The target was the fructose-specific EIIA component of the PTS system from Bacillota.

Target sequence: MAMFTINNMNMNLEGHTQAEILVSLAELATSLNLVVDRDSLVKDYQEREQESTTGFGNGIAIPHAKSNNVKTAAILFGRSTTDIEWQSLDGKPVNTFISLLVPANEGDVHLKLLAQLSRKLVHQDFVEILKRGDTREVLEIINQAIS

Starting design: MKKVLKILEMVEKEFSEEMSEEDKKALKEIIRLAKEGKVSKKEVFELIKKNMGKEDEYGRAIARIIIFLLQ

Modelled complex:
């Protein structure tokens, strides 16, 4: 099963706050049958945010969860319609989201995916495609990053 | 501290071609201190902030990535 397909993308996420965006991502995950239920994933996301921000910088956040509530490792992609406060490392709001979902017993997969994506996030051309590219361009570069 | 060390060593290996010599030196020293049990996770964060990412935008981005991976 592919970890990232066009169905894992929502280029127009509903929500104007961090909490609302996390709900929208959890709704997407639930619609794809990736998790036990929406509310459990929202709680997992919130617990992870409490440890430290997932706001990477340059307008990008990487909300992620390693949890028994995740059935299958997957990546979600989304963009919000407005800038959202995320307490990012560079002090700027975010509007572009890459979410990593991994079953609790797959910690090595989780770390590998974070490293693969993070390696690409140092390159401005990759970031620009995430922020402004079309669905096909984003699908392609994310799948290349995690291959 | 084992997880912290695994992450630092992975970053050293995976990002070496993008790192300045100054950032490589700093990361190698931080890894040494962590292996010797001389620094806490909080102190690793502070050492990264103080000693890495001062030369260019790539180094600043790599320091950010380390902070992300140390969850």
């Amino acid at each position: 099963m592919a970890m990232f397909t066009i169905n894992n993308m929502n280029m127009n996420l509903e929500g104007h706050t961090q909490a609302e965006i996390l709900v929208s991502l959890a709704e997407l995950a639930t619609s794809l049958n990736l998790v036990v239920d929406r509310d459990s994933l929202v709680k997992d996301y919130q617990e992870r945010e409490q440890e430290s921000t997932t706001g990477f910088g340059n307008g990008i956040a990487i909300p992620h969860a390693k949890s028994n509530n995740v059935k299958t490792a997957a990546i979600l992609f989304g963009r919000s319609t407005t800038d959202i406060e995320w307490q990012s490392l560079d002090g700027k709001p975010v509007n572009t989201f890459i979410s990593l979902l991994v079953p609790a017993n797959e910690g090595d997969v989780h770390l590998k995916l974070l490293a693969q994506l993070s390696r690409k996030l140092v390159h401005q051309d990759f970031v620009e495609i995430l922020k402004r590219g079309d669905t096909r361009e984003v699908l392609e570069i994310i799948n290349q990053a995690i291959s | 501290m084992k997880k912290v060390l695994k992450i630092l060593e992975m970053v050293e290996k995976e990002f070496s071609e993008e790192m300045s010599e100054e950032d490589k030196k700093a990361l190698k020293e931080i890894i040494r201190l962590a292996k010797e049990g001389k620094v806490s996770k909080k102190e690793v964060f502070e050492l990264i902030k103080k000693n890495m990412g001062k030369e260019d935008e790539y180094g600043r981005a790599i320091a950010r990535i380390i902070i992300f991976l140390l969850q």

All structures and effects on binding described here came from computational prediction, not from laboratory measurement.

The first step combined F15K and E18S in the binder's first helix with Q71V at its C-terminus. The starting design had no reliable placement on the target, so the old residues had no assignable contacts. The variant ranked worse and was dropped. It also lacked a settled position, leaving no contacts to explain the difference.

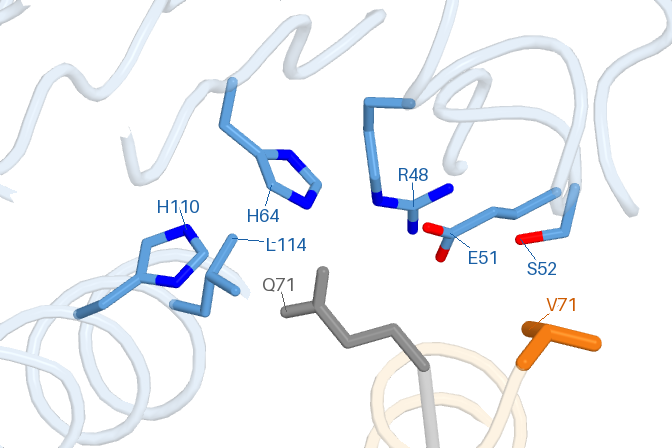
Q71V is shown near target Ser52, His64 and Leu114, with the old side chain gray, the new one orange and target residues blue. Here and below, any dashes link polar atoms that lie close in one sampled model; only those that persist from model to model count as bonds in the text.

Next came E17D in the first helix, with A61K and F68W in the fourth, again at positions without defined contacts. Predicted binding was stronger, and this became the working design. The binder now docked, with Trp68 against target Thr54, Ile62, His64, Leu89 and Leu114 and hydrogen-bonded to the Thr53 backbone. Asp17 only grazed target Arg119, and Lys61 had no consistent partner. The indole, a broad ring with a hydrogen-bond donor, was a plausible anchor, though its effect was not isolated.

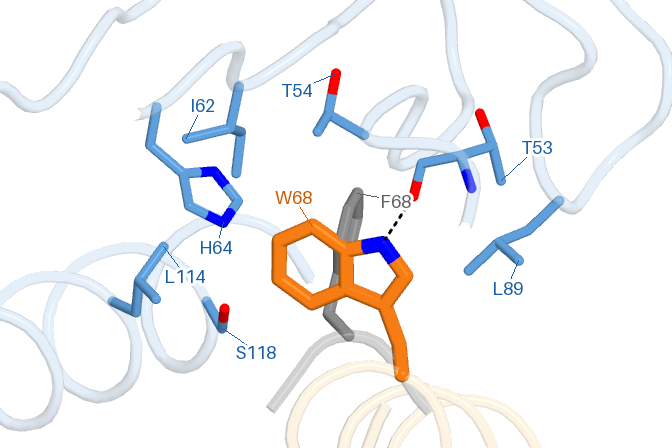
F68W is shown with target Thr53, Thr54, Ile62, His64 and Leu89.

E14R, L69H and Q71L followed. Glu14 had rested on target Ala115, with a backbone hydrogen bond to Arg119, while Leu69 touched target Leu114 and Gln71 touched Ser52. This variant ranked far worse and lost its defined position. Arginine near target Lys112 or polar histidine against a leucine could have been responsible.

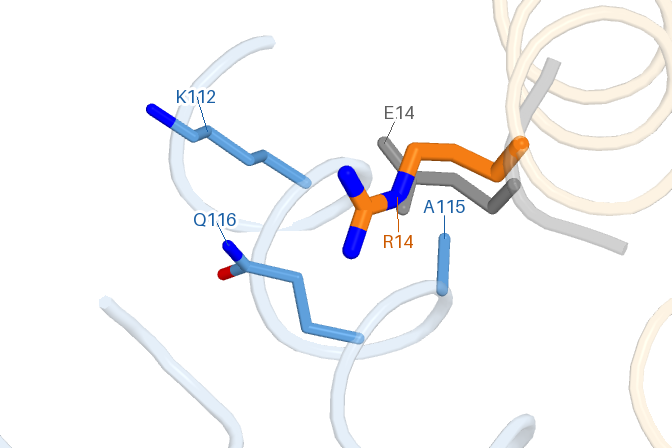
E14R is shown with target Lys112, Ala115 and Gln116.

Another step paired Y58H with L69P in the fourth helix, where Tyr58 lay against target Val122 and His123, and Leu69 against Leu114. The pair was predicted to bind much more weakly, and no dependable complex emerged. Proline, which cannot donate a helical hydrogen bond, was the natural suspect.

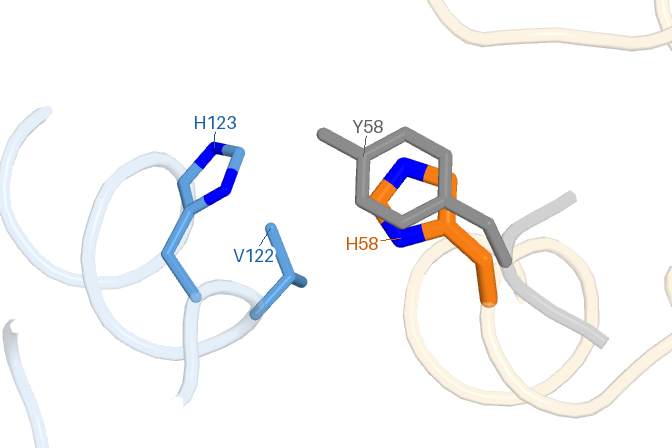
Y58H is shown with target Val122 and His123.

E18A removed a glutamate that leaned on target Arg119, formed a salt bridge with it and hydrogen-bonded to His123. The design ranked worse. Alanine made no lasting contact, suggesting that the carboxylate's pairing with these residues had been useful.

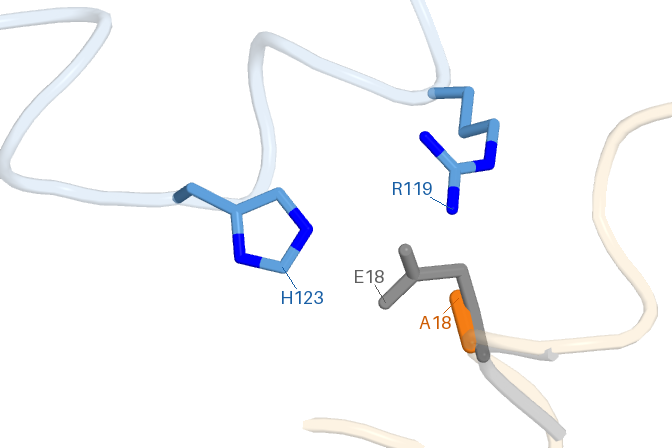
E18A is shown with target Arg119 and His123.

M10D and Y58L then replaced the first-helix methionine touching target Leu111 and Lys112 and the tyrosine beside Val122 and His123. Predicted binding was much weaker, with no convincing docking. A charge pressed against Leu111 was probably costly, but Leu58 may have contributed.

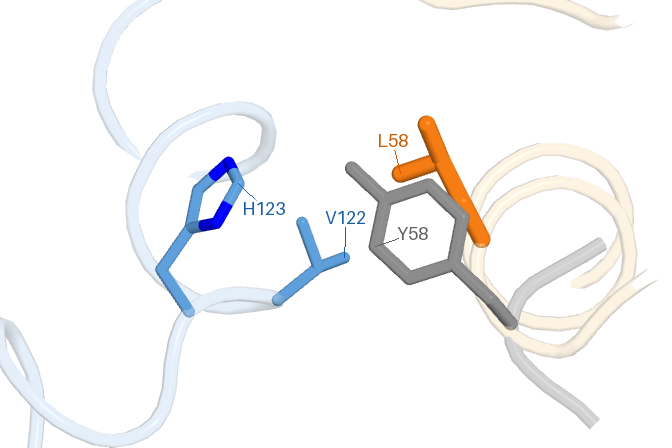
Y58L, laid onto the earlier design's pose, is shown with target Val122 and His123.

Y58H was next made alone, exchanging the ring against target Val122 and His123 for a smaller one. It ranked far better and entered the working design. His58 kept only the Val122 contact, while binder Lys61 and Ile62 now reached that valine too. Less bulk may have let the fourth helix settle closer. The result also implicated proline in the earlier pairing with L69P.

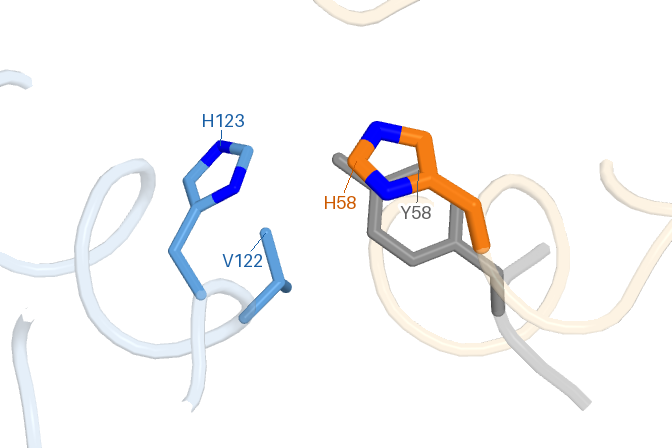
Y58H is shown beside target Val122 and His123.

The following step joined F15M to S40N. Phe15 sat against target Ala115 and Arg119, whereas Ser40, in a loop, had no regular target contact. Predicted binding was essentially unchanged, and neither edit was kept. Met15 covered the same residues, so a flexible hydrophobic chain apparently could substitute for the ring, and Asn40 remained uninvolved. Binder Glu14 gained a hydrogen bond to target Gln116, and His58 left Val122.

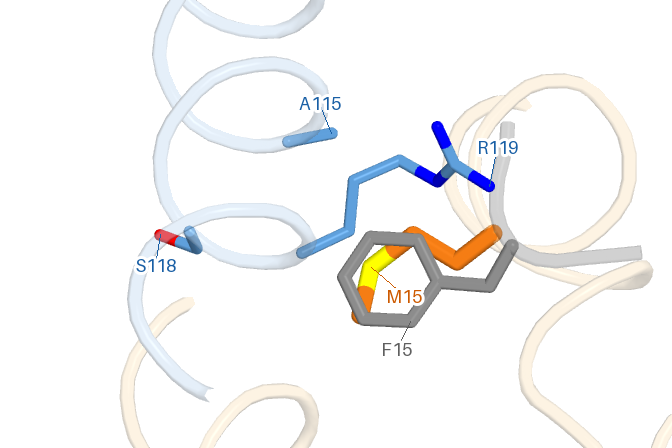
F15M is shown with target Ala115, Ser118 and Arg119.

E14D shortened the glutamate that lay across target Lys112 and Ala115 and made a backbone hydrogen bond to Arg119. The variant was predicted to bind much more weakly. Asp14 retained only that hydrogen bond. Binder Met10 shifted from target Lys112 to Ala115, and Trp68 lost target Leu89. Aspartate probably put charge where this surface preferred nonpolar carbon, unsettling the wider interface.

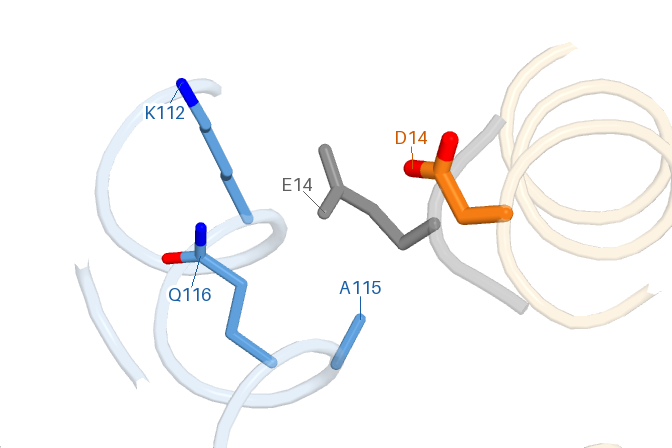
E14D is shown with target Lys112, Ala115 and Gln116.

I7V, E14W and W68T were tried together. Ile7 had touched target Leu111, Glu14 target Lys112, Ala115 and Arg119, and Trp68 target Thr54, Phe56, Ile62 and Leu89. The combination ranked far worse and could not be placed reliably. Threonine could hardly fill the indole's space, although crowding by Trp14 was also possible.

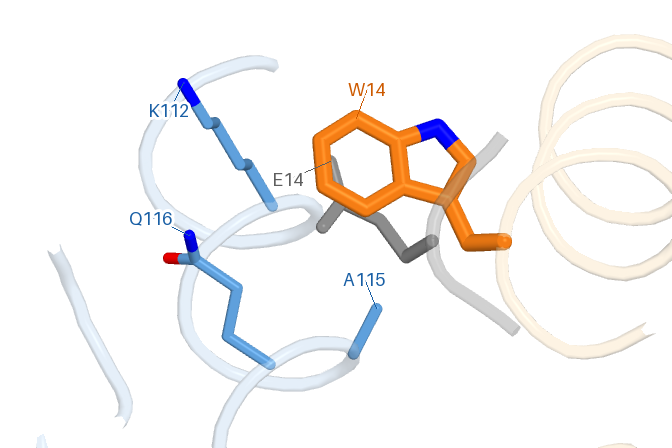
E14W is shown with target Lys112, Ala115 and Gln116.

M10F put an aromatic ring in place of the methionine against target Leu111 and Lys112. Predicted binding became much weaker, and the defined arrangement disappeared. Hydrophobicity alone evidently did not suffice, perhaps because the rigid ring needed more room than the site offered.

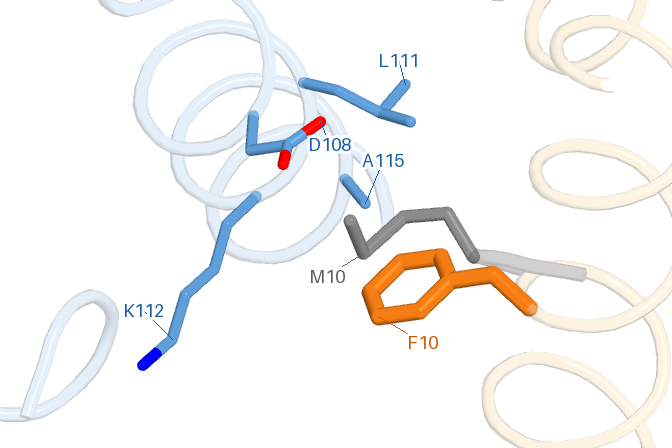
M10F is shown with target Asp108, Leu111, Lys112 and Ala115.

K6R altered a first-helix lysine that formed a salt bridge with target Asp108 and lay along Leu111. It ranked about the same and was not adopted. Arg6 merely brushed Leu111 and made no salt bridge, which suggested that the bridge was dispensable.

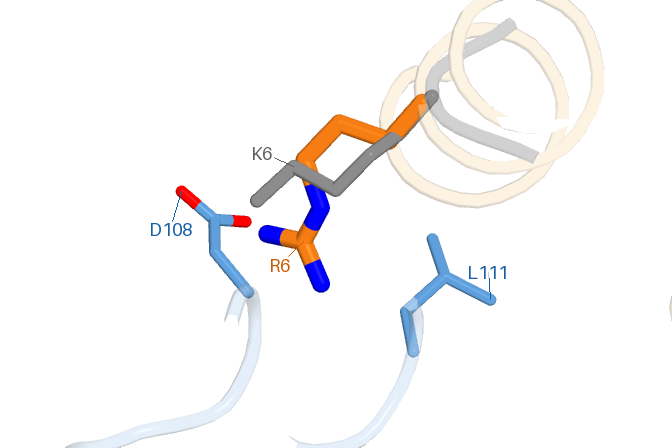
K6R is shown with target Asp108 and Leu111.

F15Y and D17E changed the phenylalanine against target Ala115 and Arg119 and the aspartate, by now salt-bridged to Arg119. This design was predicted to bind more weakly. Tyr15 kept the ring's contacts and added hydrogen bonds to target Ser118 and the Arg119 backbone, but Glu17 found no steady partner. Binder Glu18 also lost its bridge to Arg119, which paired with Glu14 instead. That rearrangement may have outweighed the new hydrogen bonds.

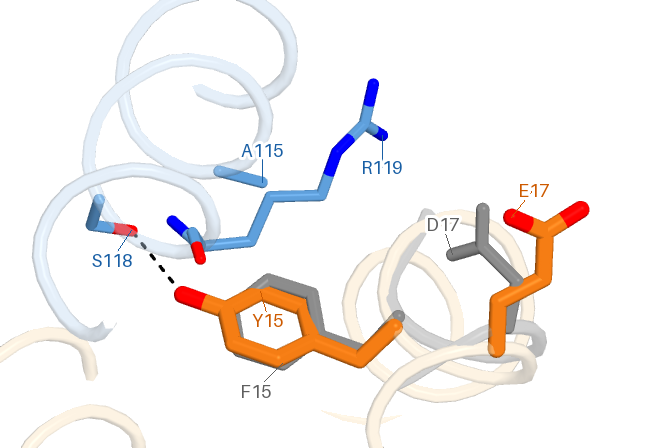
F15Y and D17E are shown with target Ala115, Ser118 and Arg119.

M10V and I65A trimmed both contacting helices. Met10 had touched target Leu111 and Lys112, and Ile65 target Phe56, Ser118 and Val122. Predicted binding was much stronger, and both edits joined the working design. Val10 kept only Leu111 and Ala65 only Phe56, and His58 slipped off Val122. However, Trp68 gained target Ser118 and a hydrogen bond to the Gly55 backbone, while Leu69 reached Ala115. Smaller side chains probably let their neighbors seat better, though neither edit could be credited alone.

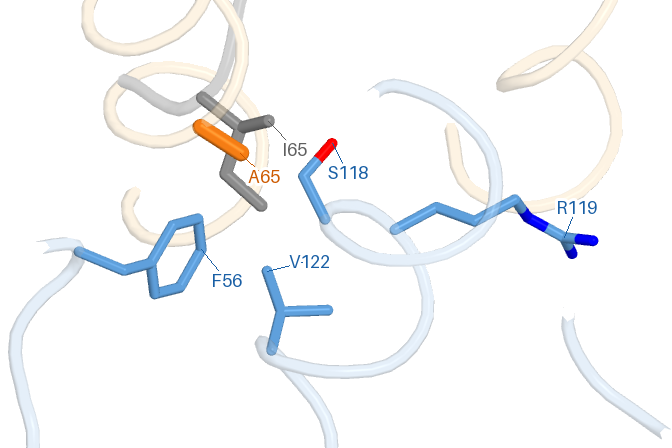
I65A is shown with target Phe56, Ser118, Arg119 and Val122.

R64K replaced a fourth-helix arginine that rested on target Leu89 and hydrogen-bonded to its backbone. The ranking hardly moved, and arginine stayed. Lys64 had no persistent contact, implying that the arginine's interactions added little.

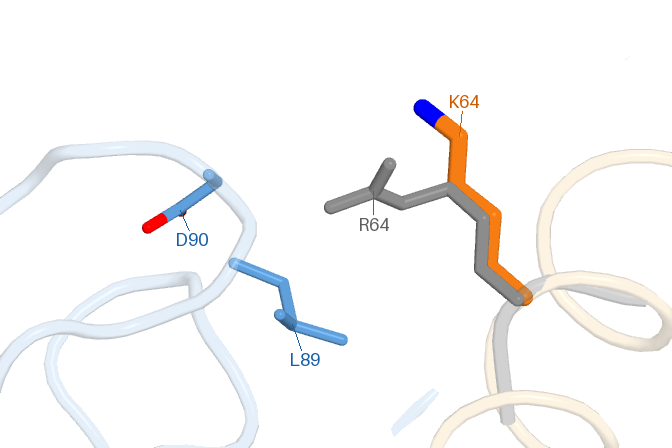
R64K is shown with target Leu89 and Asp90.

E14T revisited the glutamate against target Lys112 and Ala115, with its backbone bond to Arg119. Predicted binding remained about level, so the working design stood. Thr14 kept that bond and touched target Ala115, Gln116 and Arg119. Neither length nor negative charge seemed essential, and threonine's methyl group may have supplied the nonpolar contact that aspartate lacked.

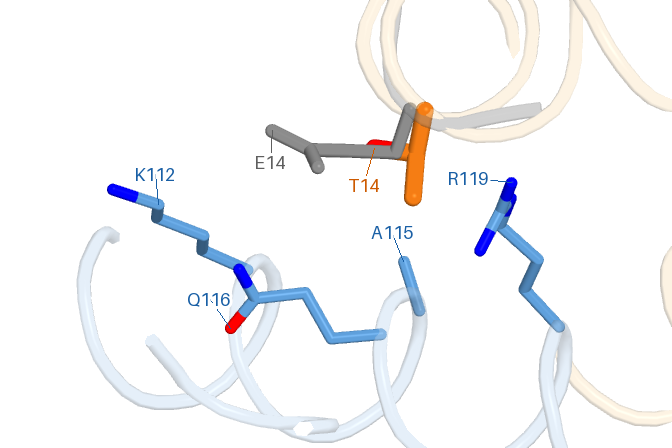
E14T is shown with target Lys112, Ala115, Gln116 and Arg119.

I7V, E14K and K61R changed residues touching, respectively, target Leu111, the Lys112 and Ala115 patch, and Val122. Together they ranked worse. Val7 held Leu111, and Arg61 kept Val122 while adding a hydrogen bond to target Gln124. Lys14 retained its backbone bond but sat close to target Lys112, making repulsion a likely cause. Target Ser118 also traded binder Trp68 for Leu69.

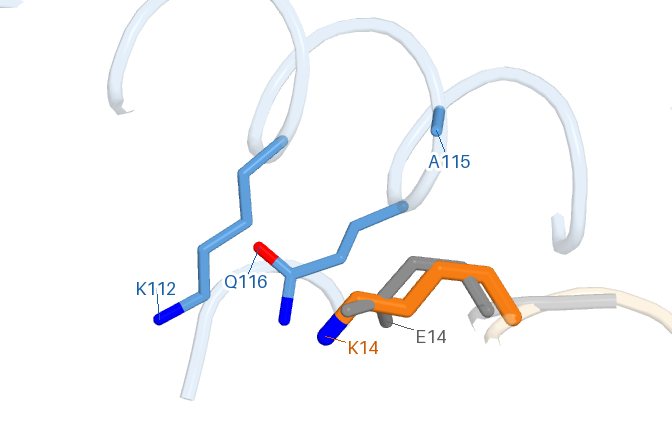
E14K is shown with target Lys112, Ala115 and Gln116.

H58F and L69Y replaced a histidine that only skimmed target Val122 and His123 and a leucine lodged against Leu114 and Ala115. The variant was predicted to bind much more weakly and had no trustworthy placement. Tyrosine may have overfilled the leucine's site, or phenylalanine restored unwelcome bulk at 58.

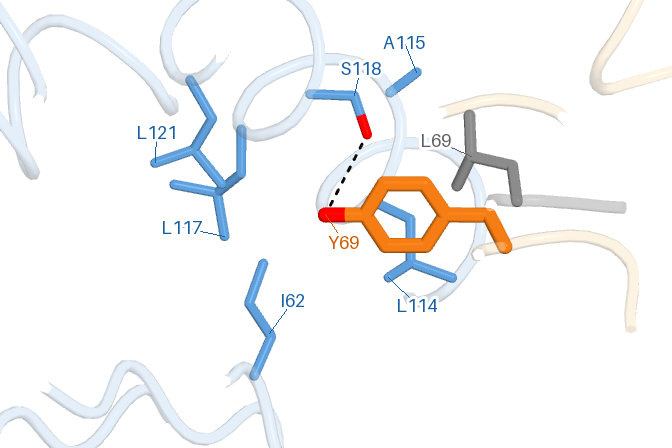
L69Y is shown with target Ile62, Leu114, Ala115, Leu117, Ser118 and Leu121.

The best design overall carried M10V, E17D, Y58H, A61K, I65A and F68W. It ranked far better than the start and had a confidently predicted interface.

Final design: MKKVLKILEVVEKEFSDEMSEEDKKALKEIIRLAKEGKVSKKEVFELIKKNMGKEDEHGRKIARAIIWLLQ

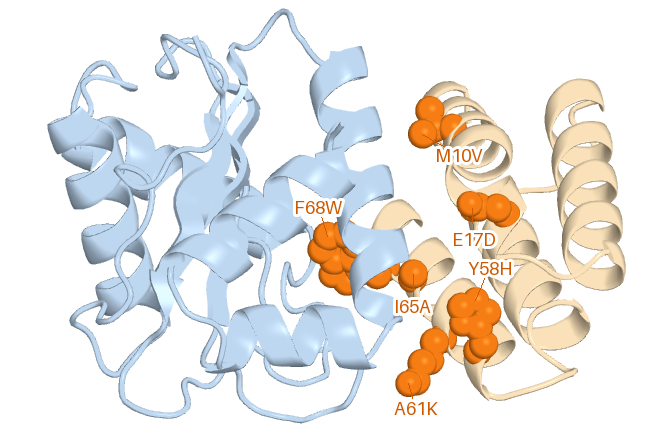
The final complex is shown with the target pale blue, the binder pale orange and side chains differing from the start as orange spheres.

For this target, the predictions favored a close fit by the binder's first and fourth helices. They favored tryptophan at binder position 68, against target Thr54, Phe56, Ile62, His64, Leu89 and Ser118, with leucine at 69 against Leu114 and Ala115. Compact residues suited positions 10 and 65, at least together, and histidine outranked tyrosine at 58. Binder Ile7 and Val10 covered target Leu111, while binder Lys61 and Ile62 covered Val122. Acidic residues at 17 and 18 complemented target Arg119, with Glu18 also reaching His123. Position 14 accepted glutamate or threonine, 15 phenylalanine or methionine, and 6 and 64 either lysine or arginine.

The clearest things to avoid were phenylalanine at 10, aspartate at 14 and loss of the carboxylate at 18. Less certainly, because other edits accompanied them, the predictions disfavored charge at 10, basic or bulky residues at 14, a small residue at 68, and histidine, proline or tyrosine at 69.